Reshaping a minibinder for a Corallococcus SRPBCC protein

The starting design is a helical minibinder of 77 residues, and modeling finds no reliable way for it to sit on its target, an SRPBCC domain-containing protein from Corallococcus. Every structure here is computed, so read each effect on binding as a prediction rather than a measurement.

The target: MPRPHSLTLQRQLSATAEEAFDFWVNPSKVASWWGPNAGDTSDVRMLDLRVGGKYRVLTHAPNGDTYDFTGEFRALEPGRKVSFTWEIEKSGPSQVTVTFEEQSGGTRLTLVHEGLQSEQDRDGCIDGWNGALDKLEREARQWASGQGEAPAPP

The starting binder: MSEELKKALKKADEEIASGKYSSMQFHKLVGKKMRKAEEEGNEELYDDLLTIREAGEEAFKKLREKQEEEEEKKENQ

Structure prediction before any mutation:
Amino acid sequence: MPRPHSLTLQRQLSATAEEAFDFWVNPSKVASWWGPNAGDTSDVRMLDLRVGGKYRVLTHAPNGDTYDFTGEFRALEPGRKVSFTWEIEKSGPSQVTVTFEEQSGGTRLTLVHEGLQSEQDRDGCIDGWNGALDKLEREARQWASGQGEAPAPP
Amino acid sequence: MSEELKKALKKADEEIASGKYSSMQFHKLVGKKMRKAEEEGNEELYDDLLTIREAGEEAFKKLREKQEEEEEKKENQ
């Protein structure tokens, strides 16, 4: 059998584990960081939050390119773990597992992406996830610093 | 099968075998075209692109199998 390629990335987030988890399952929060590039805009077209539920995110790059991300949730453990299949442009599913481990001063996020078809795909995903995770770190930090006081309703 | 589709299938097979595209690069290219065809209601083009995508998936499978065989030979030396 082929030896599938994999990657592992880790990030320290300023958020609690439950807040970090919410960034992966809340459509408005997912839209704020999903996509490989700083200037990407992402539109969560579907996110059925249950094991077996499907998601679809359309990402528009500043250069006019579009990317269609789809998959299915395989595990949902609030504050601990989210796992889902992942494919871009229906290229065939791979598996992503994200775990959250609360630590002093925040949360350690570990992302494992398995079942990639080549070293070139793995390297591209490393670059893409790093770009997205840079945005996630900024969004989580901004959320944590602003969450102490809710604004008055209009 | 149209002659244009036959040419596109042959081109995709050759380009994948030569390493011009990774699987994700190929699928991004084809998927962008499929999305445009769907938005325009061009069902014939959409179906042709589906056929091209399936052919590409088979070509990548062959490429992975060939690479795995080469790695096994190196490990046995």

Each candidate makes one or two swaps in the incumbent, the best binder so far. Swaps carry forward only when their candidate becomes the incumbent.

What does G31N/E68I do to binding? Gly31 lies in helix 2 and Glu68 in helix 3, neither with assignable contacts. Nothing, by prediction. The candidate's placement is also uncertain, and the starting design stays.

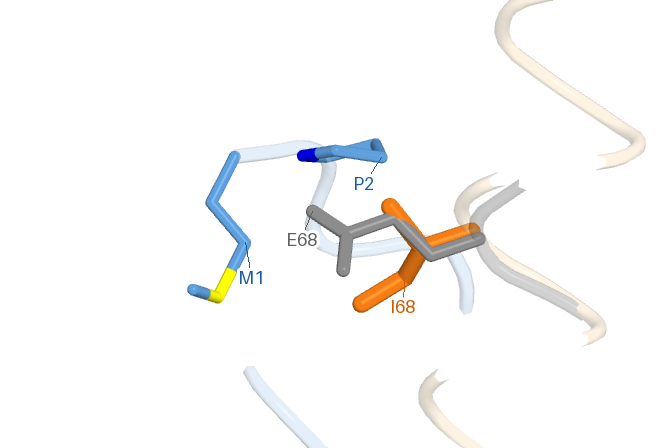
E68I, with the old side chain gray, the new one orange, and target Met1 and Pro2 blue. Throughout, dashed lines are the polar contacts of just the one model drawn; the discussion ignores those that don't recur across predictions.

Is E57V/E68A, replacing two helix 3 glutamates with no known partners, a better, worse or equivalent binder? Worse, the model says. Two charges give way to nonpolar groups, but without a dependable pose, contacts cannot explain the decline.

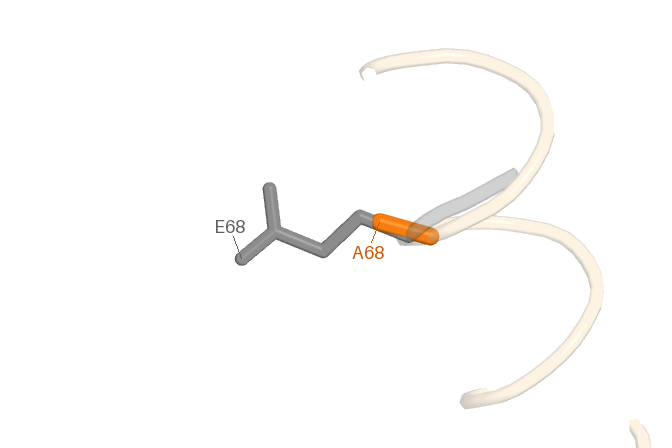
E68A, with no target residue close enough to draw.

Which binds more tightly, the incumbent or R53L, which puts leucine in place of a helix 3 arginine with unresolved contacts? The incumbent is predicted to. Neither settles on the target, so the cause remains open.

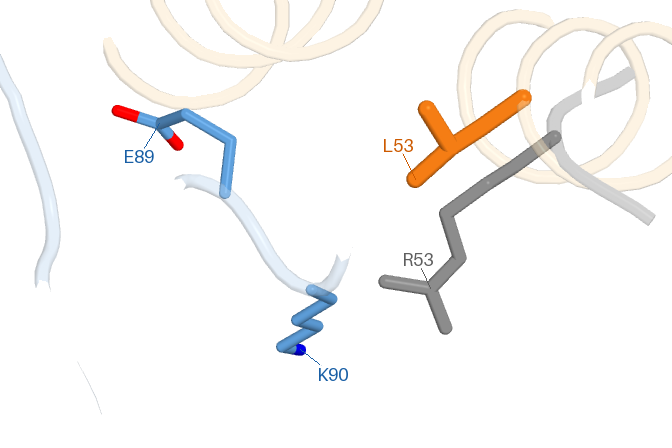
R53L beside target Glu89 and Lys90.

Is K61E worth making, reversing the charge of a helix 3 lysine with no established partner? Probably, yes: a gain in binding is predicted, and this becomes the incumbent. The binder now has a credible pose, with helix 2 against the target. Glu61 makes no lasting contact, so its benefit may be indirect, perhaps through charge balance or helix stability.

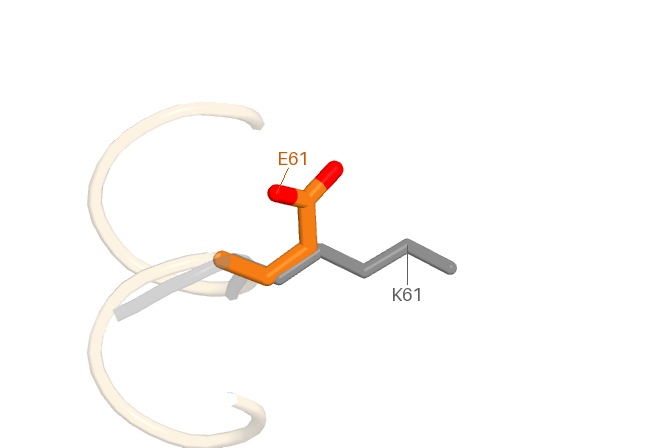
K61E, with no target residue within drawing range.

What verdict describes the effect of K28Y/R35Y? In helix 2, Lys28 rests on target Tyr67, Ile88 and Glu89, while Arg35 hydrogen-bonds to the backbone of target Thr66 and forms a salt bridge with target Glu89. Decline, and the predicted drop is large. No reliable pose survives. Rigid, neutral rings may be poor substitutes for flexible positive chains here, though neither swap can be blamed alone.

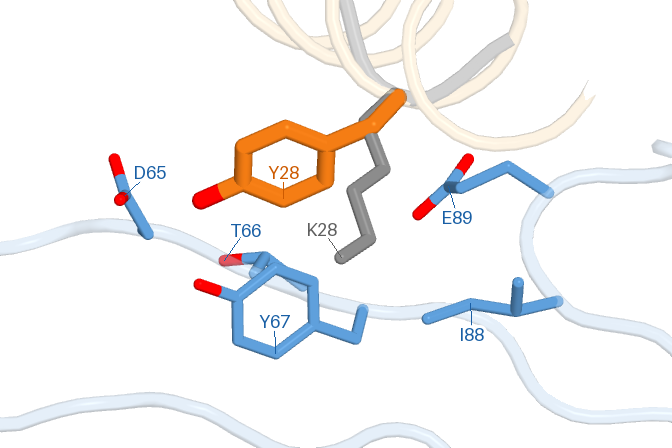
K28Y near target Tyr67, Ile88 and Glu89.

How does H27T/R64F rate: better, worse or equivalent? His27 in helix 2 lies along target Glu89, Lys90 and Ser91, hydrogen-bonding to that lysine's backbone, and Arg64 in helix 3 hydrogen-bonds to target Gln117. Far worse, by prediction, with the placement now uncertain. Threonine may be too short to reach the loop, and phenylalanine cannot supply arginine's hydrogen bond.

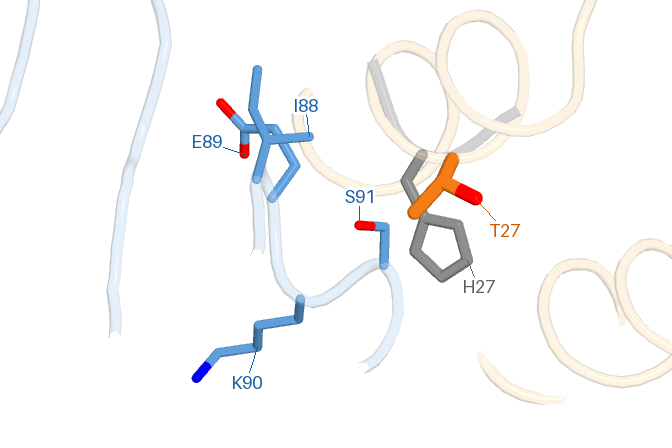
H27T beside target Glu89, Lys90 and Ser91.

Does R64H/E71R or the incumbent hold the target more tightly? Arg64 bonds to target Gln117, and Glu71, further along helix 3, touches target Pro2 and pairs with target Arg3. Neither; their computed binding looks equivalent, so the incumbent stays. His64 meets target Gln117 without the hydrogen bond, and Arg71 brings a like charge near target Arg3. Both original polar links seem dispensable.

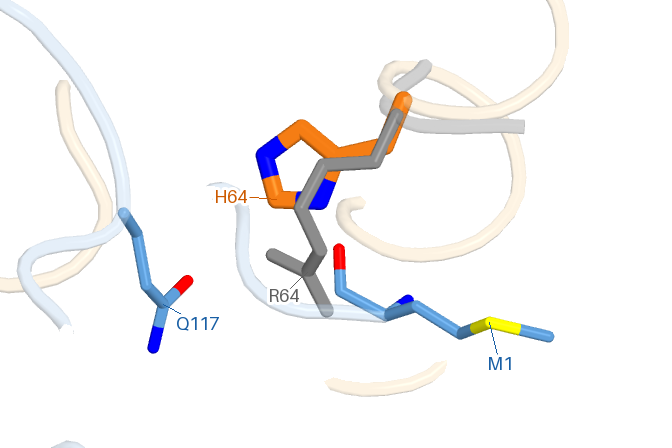
R64H with target Met1 and Gln117.

Is S22L worthwhile, given that the binder's loop residue Ser22 touches target Gln120 and hydrogen-bonds to target Asp121? Probably not; binding is predicted to fall sharply. The model can no longer place the binder reliably. A small hydroxyl suits a neighboring carboxylate, whereas leucine offers no side-chain hydrogen bond and probably crowds it.

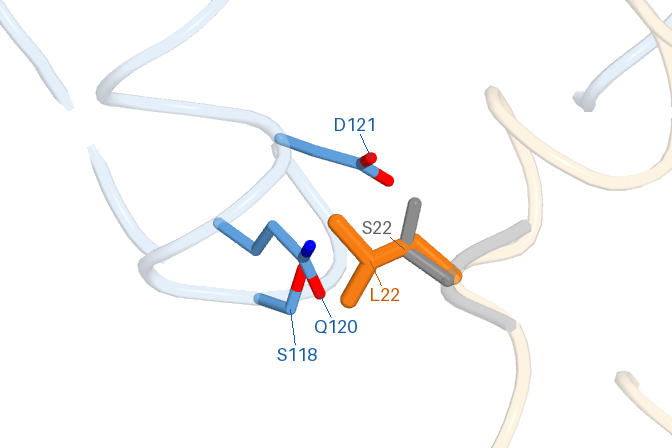
S22L near target Ser118, Gln120 and Asp121.

What follows from E39A/D47N, when neither Glu39 in helix 2 nor Asp47 in helix 3 keeps contact with the target? Improvement is predicted, and both swaps carry forward. Ala39 and Asn47 also lack steady partners, so contacts do not explain the gain. Shedding two negative charges might ease the approach to a site with several acidic residues.

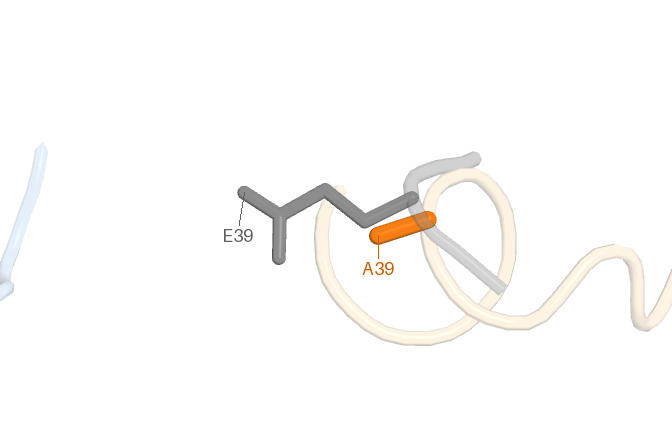
E39A, with no target residue near enough to show.

Is R64N better, worse or equivalent, shortening the arginine that now touches target Pro2 and hydrogen-bonds to target Gln117? Equivalent in the model, and it is not kept. Asn64 only grazes target Gln117, and binder Gln25 loses its hydrogen bond and packing with target Gln120. Again the bond from position 64 appears optional.

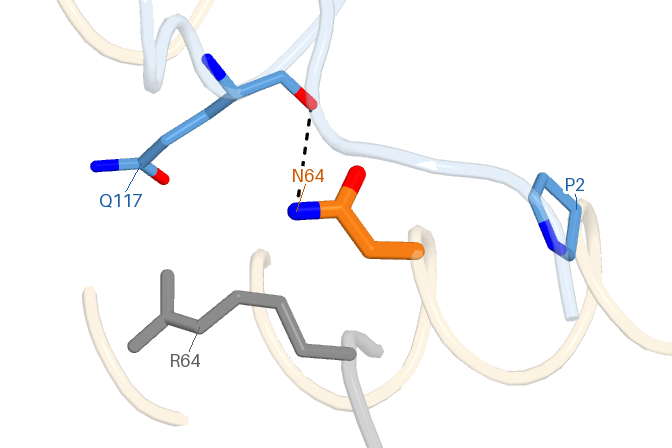
R64N with target Pro2 and Gln117.

Which is the tighter binder, M24Y/K28E or the incumbent? Met24 in helix 2 nestles among target Trp86, Ile88, Asp121 and Cys125, its backbone bonding to that aspartate, while Lys28 lies on target Tyr67 and Ile88. The incumbent, by a wide predicted margin. The candidate has no settled pose. Tyrosine may overfill a pocket that accommodates flexible methionine, or glutamate may be repelled by nearby target acids; the effects cannot be separated.

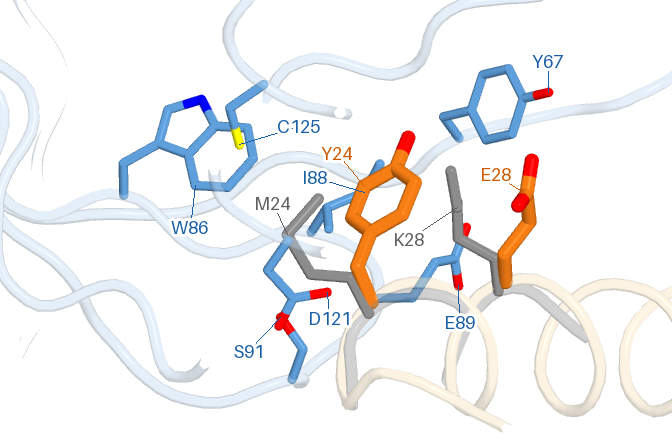
M24Y/K28E among target Tyr67, Trp86, Ile88, Asp121 and Cys125.

Would R35H/E68Q pay off? Arg35 holds the backbone of target Thr66 and the charge of target Glu89, and Glu68 lies against target Met1 and Pro2, hydrogen-bonding to the former's backbone. Probably, yes: tighter binding is expected, and the pair joins the incumbent. His35 packs against target Thr66 and Glu89, with a hydrogen bond replacing the salt bridge. Gln68 just brushes the target's first two residues, and binder Gln25 stops packing against target Gln120. The compact ring may fit better, but either swap could be responsible.

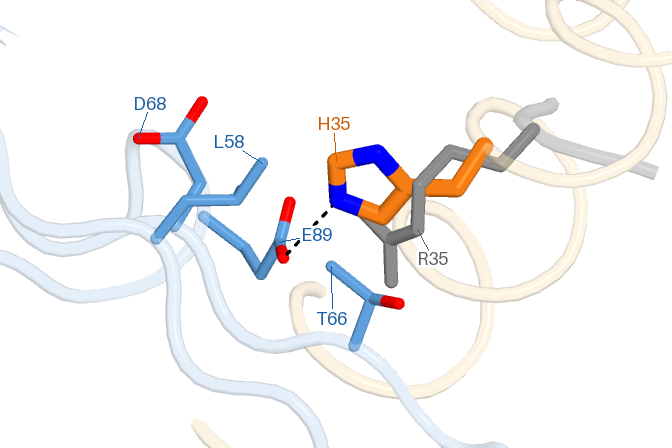
R35H near target Thr66, Asp68 and Glu89.

What verdict sums up Q25T/H27K? Gln25 in helix 2 only skims target Asp121, whereas His27 lines the target loop from Glu89 to Ser91. Decline, predicted to be steep. The pose becomes unreliable, as it did in the candidate with Thr27. Losing the ring is a plausible cause, although threonine at position 25 could also weaken the helix.

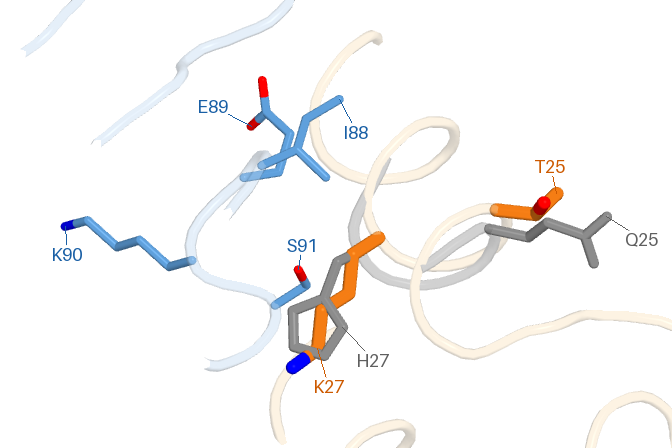
Q25T/H27K with target Ile88, Glu89, Lys90 and Ser91.

Does G31K/E57Q make a better, worse or equivalent binder? Gly31 has only glancing contact with target Glu89, as Glu57 does with target Lys90. A much worse one, the model predicts, with no dependable placement. Gly31 sits between His27 and His35 on one face of the binder's helix, where lysine may not have room. The earlier asparagine says little about this, since that binder had no pose to lose.

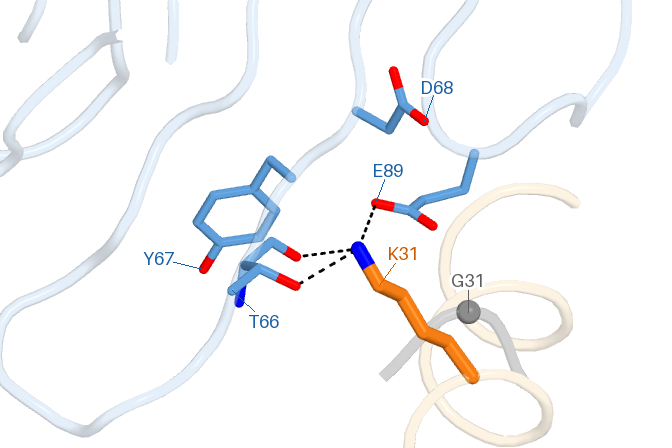
G31K near target Thr66, Tyr67, Asp68 and Glu89.

Between the incumbent and Q68I, which replaces a glutamine lightly touching target Met1 and Pro2, which binds more tightly? Neither; they are predicted to be about equal, and glutamine stays. Ile68 does rest against target Pro2, but packing at a probably mobile chain end seems to add little.

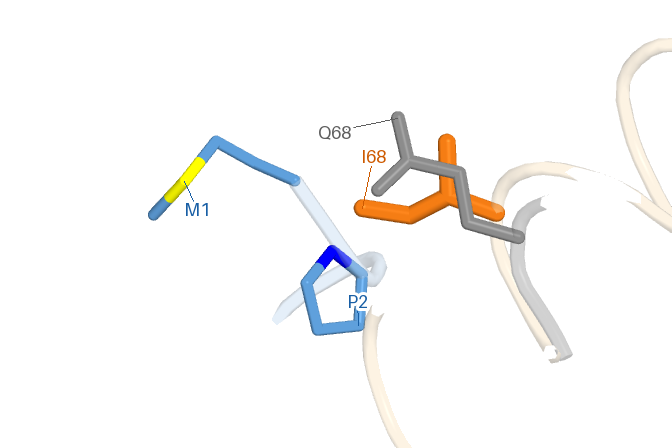
Q68I beside target Met1 and Pro2.

Is there anything to gain from E71M/E75V, late in helix 3, where Glu71 grazes target Arg3 and Glu75 grazes target Met1? Not for binding; no real change is expected, and the incumbent stands. Neither nonpolar replacement finds a steady partner, suggesting that this end contributes little.

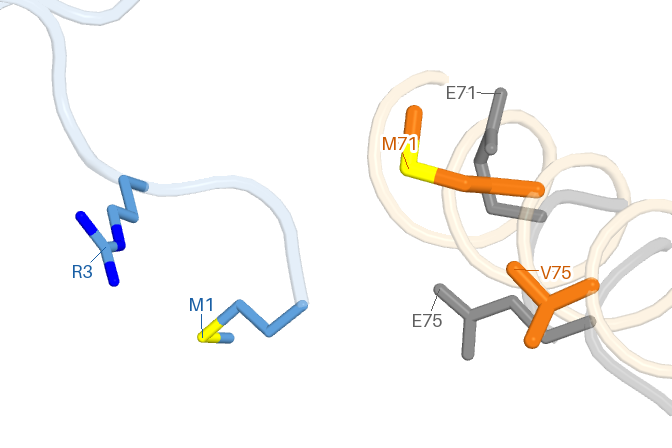
E71M/E75V with target Met1 and Arg3.

What comes of H27F/K28Y? His27 bonds to the backbone of target Lys90, and Lys28 leans on target Tyr67 and Ile88. Decline, a large one by prediction, leaving no trustworthy pose. Phenylalanine keeps a ring but lacks histidine's hydrogen-bonding nitrogens. That may matter, though Tyr28 also appeared in an earlier steep loss.

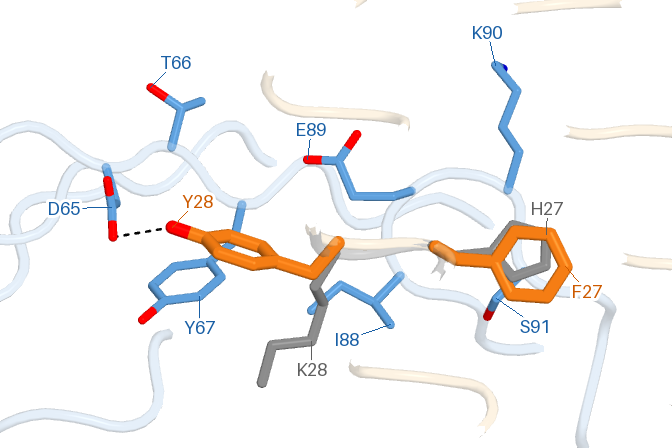
H27F/K28Y near target Tyr67, Ile88, Glu89 and Lys90.

Better, worse or equivalent: where does S23T/E57R fall? Ser23, at the start of helix 2, brushes target Ser91, Gln117 and Asp121, and Glu57 scarcely reaches target Lys90. Better, by prediction, making this the incumbent. Thr23 packs against target Ser91 and Gln117 and hydrogen-bonds to the latter, while Arg57 has no lasting contact. Threonine's extra methyl may fill space and orient its hydroxyl, though the charge reversal could also help from a distance.

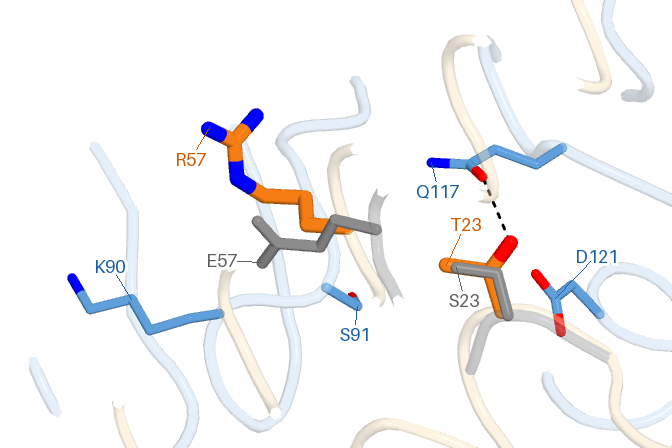
S23T/E57R with target Lys90, Ser91, Gln117 and Asp121.

Which grips more tightly, Q25R/H27N or the incumbent? Gln25 skims target Asp121, and His27 now bonds to the backbones of target Glu89 and Lys90, packing against both and target Ser91. The incumbent does, in the model. Asn27 keeps both hydrogen bonds but loses the packing against target Lys90, Arg25 only grazes target Asp121, and binder Arg64 no longer packs against target Gln117. Histidine's flat surface may count alongside its bonds, although Arg25 could share the blame.

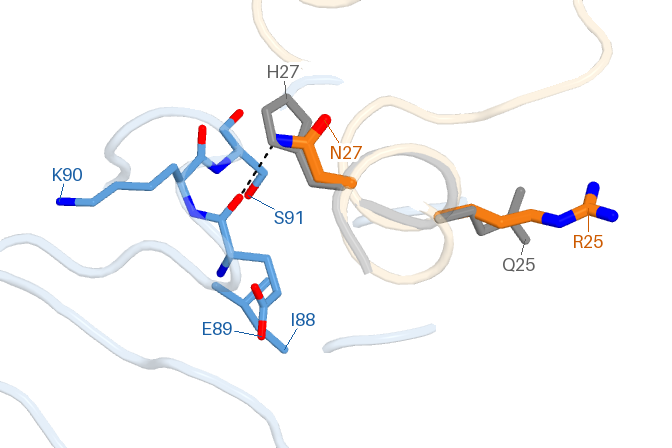
Q25R/H27N beside target Ile88, Glu89, Lys90 and Ser91.

The best design overall carries S23T/R35H/E39A/D47N/E57R/K61E/E68Q. It is predicted to bind far better than the start, with a confidently modeled interface.

Its sequence: MSEELKKALKKADEEIASGKYSTMQFHKLVGKKMHKAEAEGNEELYNDLLTIREAGREAFEKLREKQQEEEEKKENQ

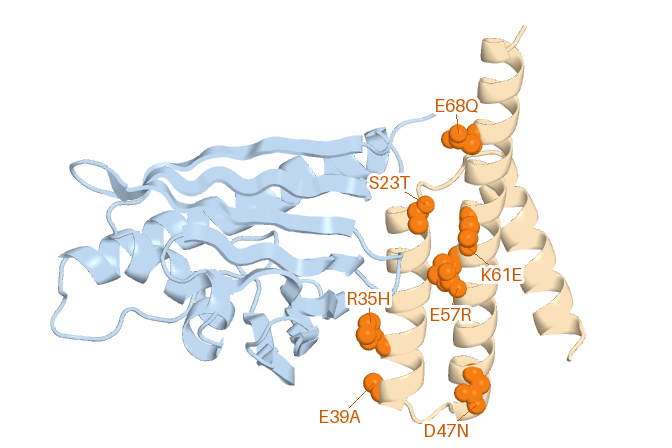
The final complex, with the target pale blue, the binder pale orange, and side chains that differ from the start as orange spheres.

For this target, the predictions favor an interface carried by binder helix 2 and the loop just before it. They favor small hydroxyl side chains at its start, Ser22 for target Asp121 and Thr23 for target Gln117, followed by flexible, nonpolar Met24 against target Trp86, Ile88 and Cys125. His27 offers both a ring and hydrogen bonds to the target loop from Glu89 to Ser91. Lys28 lays its long chain on target Tyr67 and Ile88, Lys32 forms a salt bridge with target Asp65, and His35 meets target Thr66 and Glu89.

In binder helix 3, the predictions favor keeping Arg53, which ends up against target Lys90, and Glu61, which helps without a steady contact. Positions 64, 68 and 71 tolerate several kinds of side chain, and extra nonpolar surface near the target's chain end brings no computed gain. The predictions argue against leucine at binder position 22, tyrosine at 24 or 28, an acid at 28, a long side chain at 31, and every tested replacement of His27. Of these warnings, only the first rests on a swap made alone.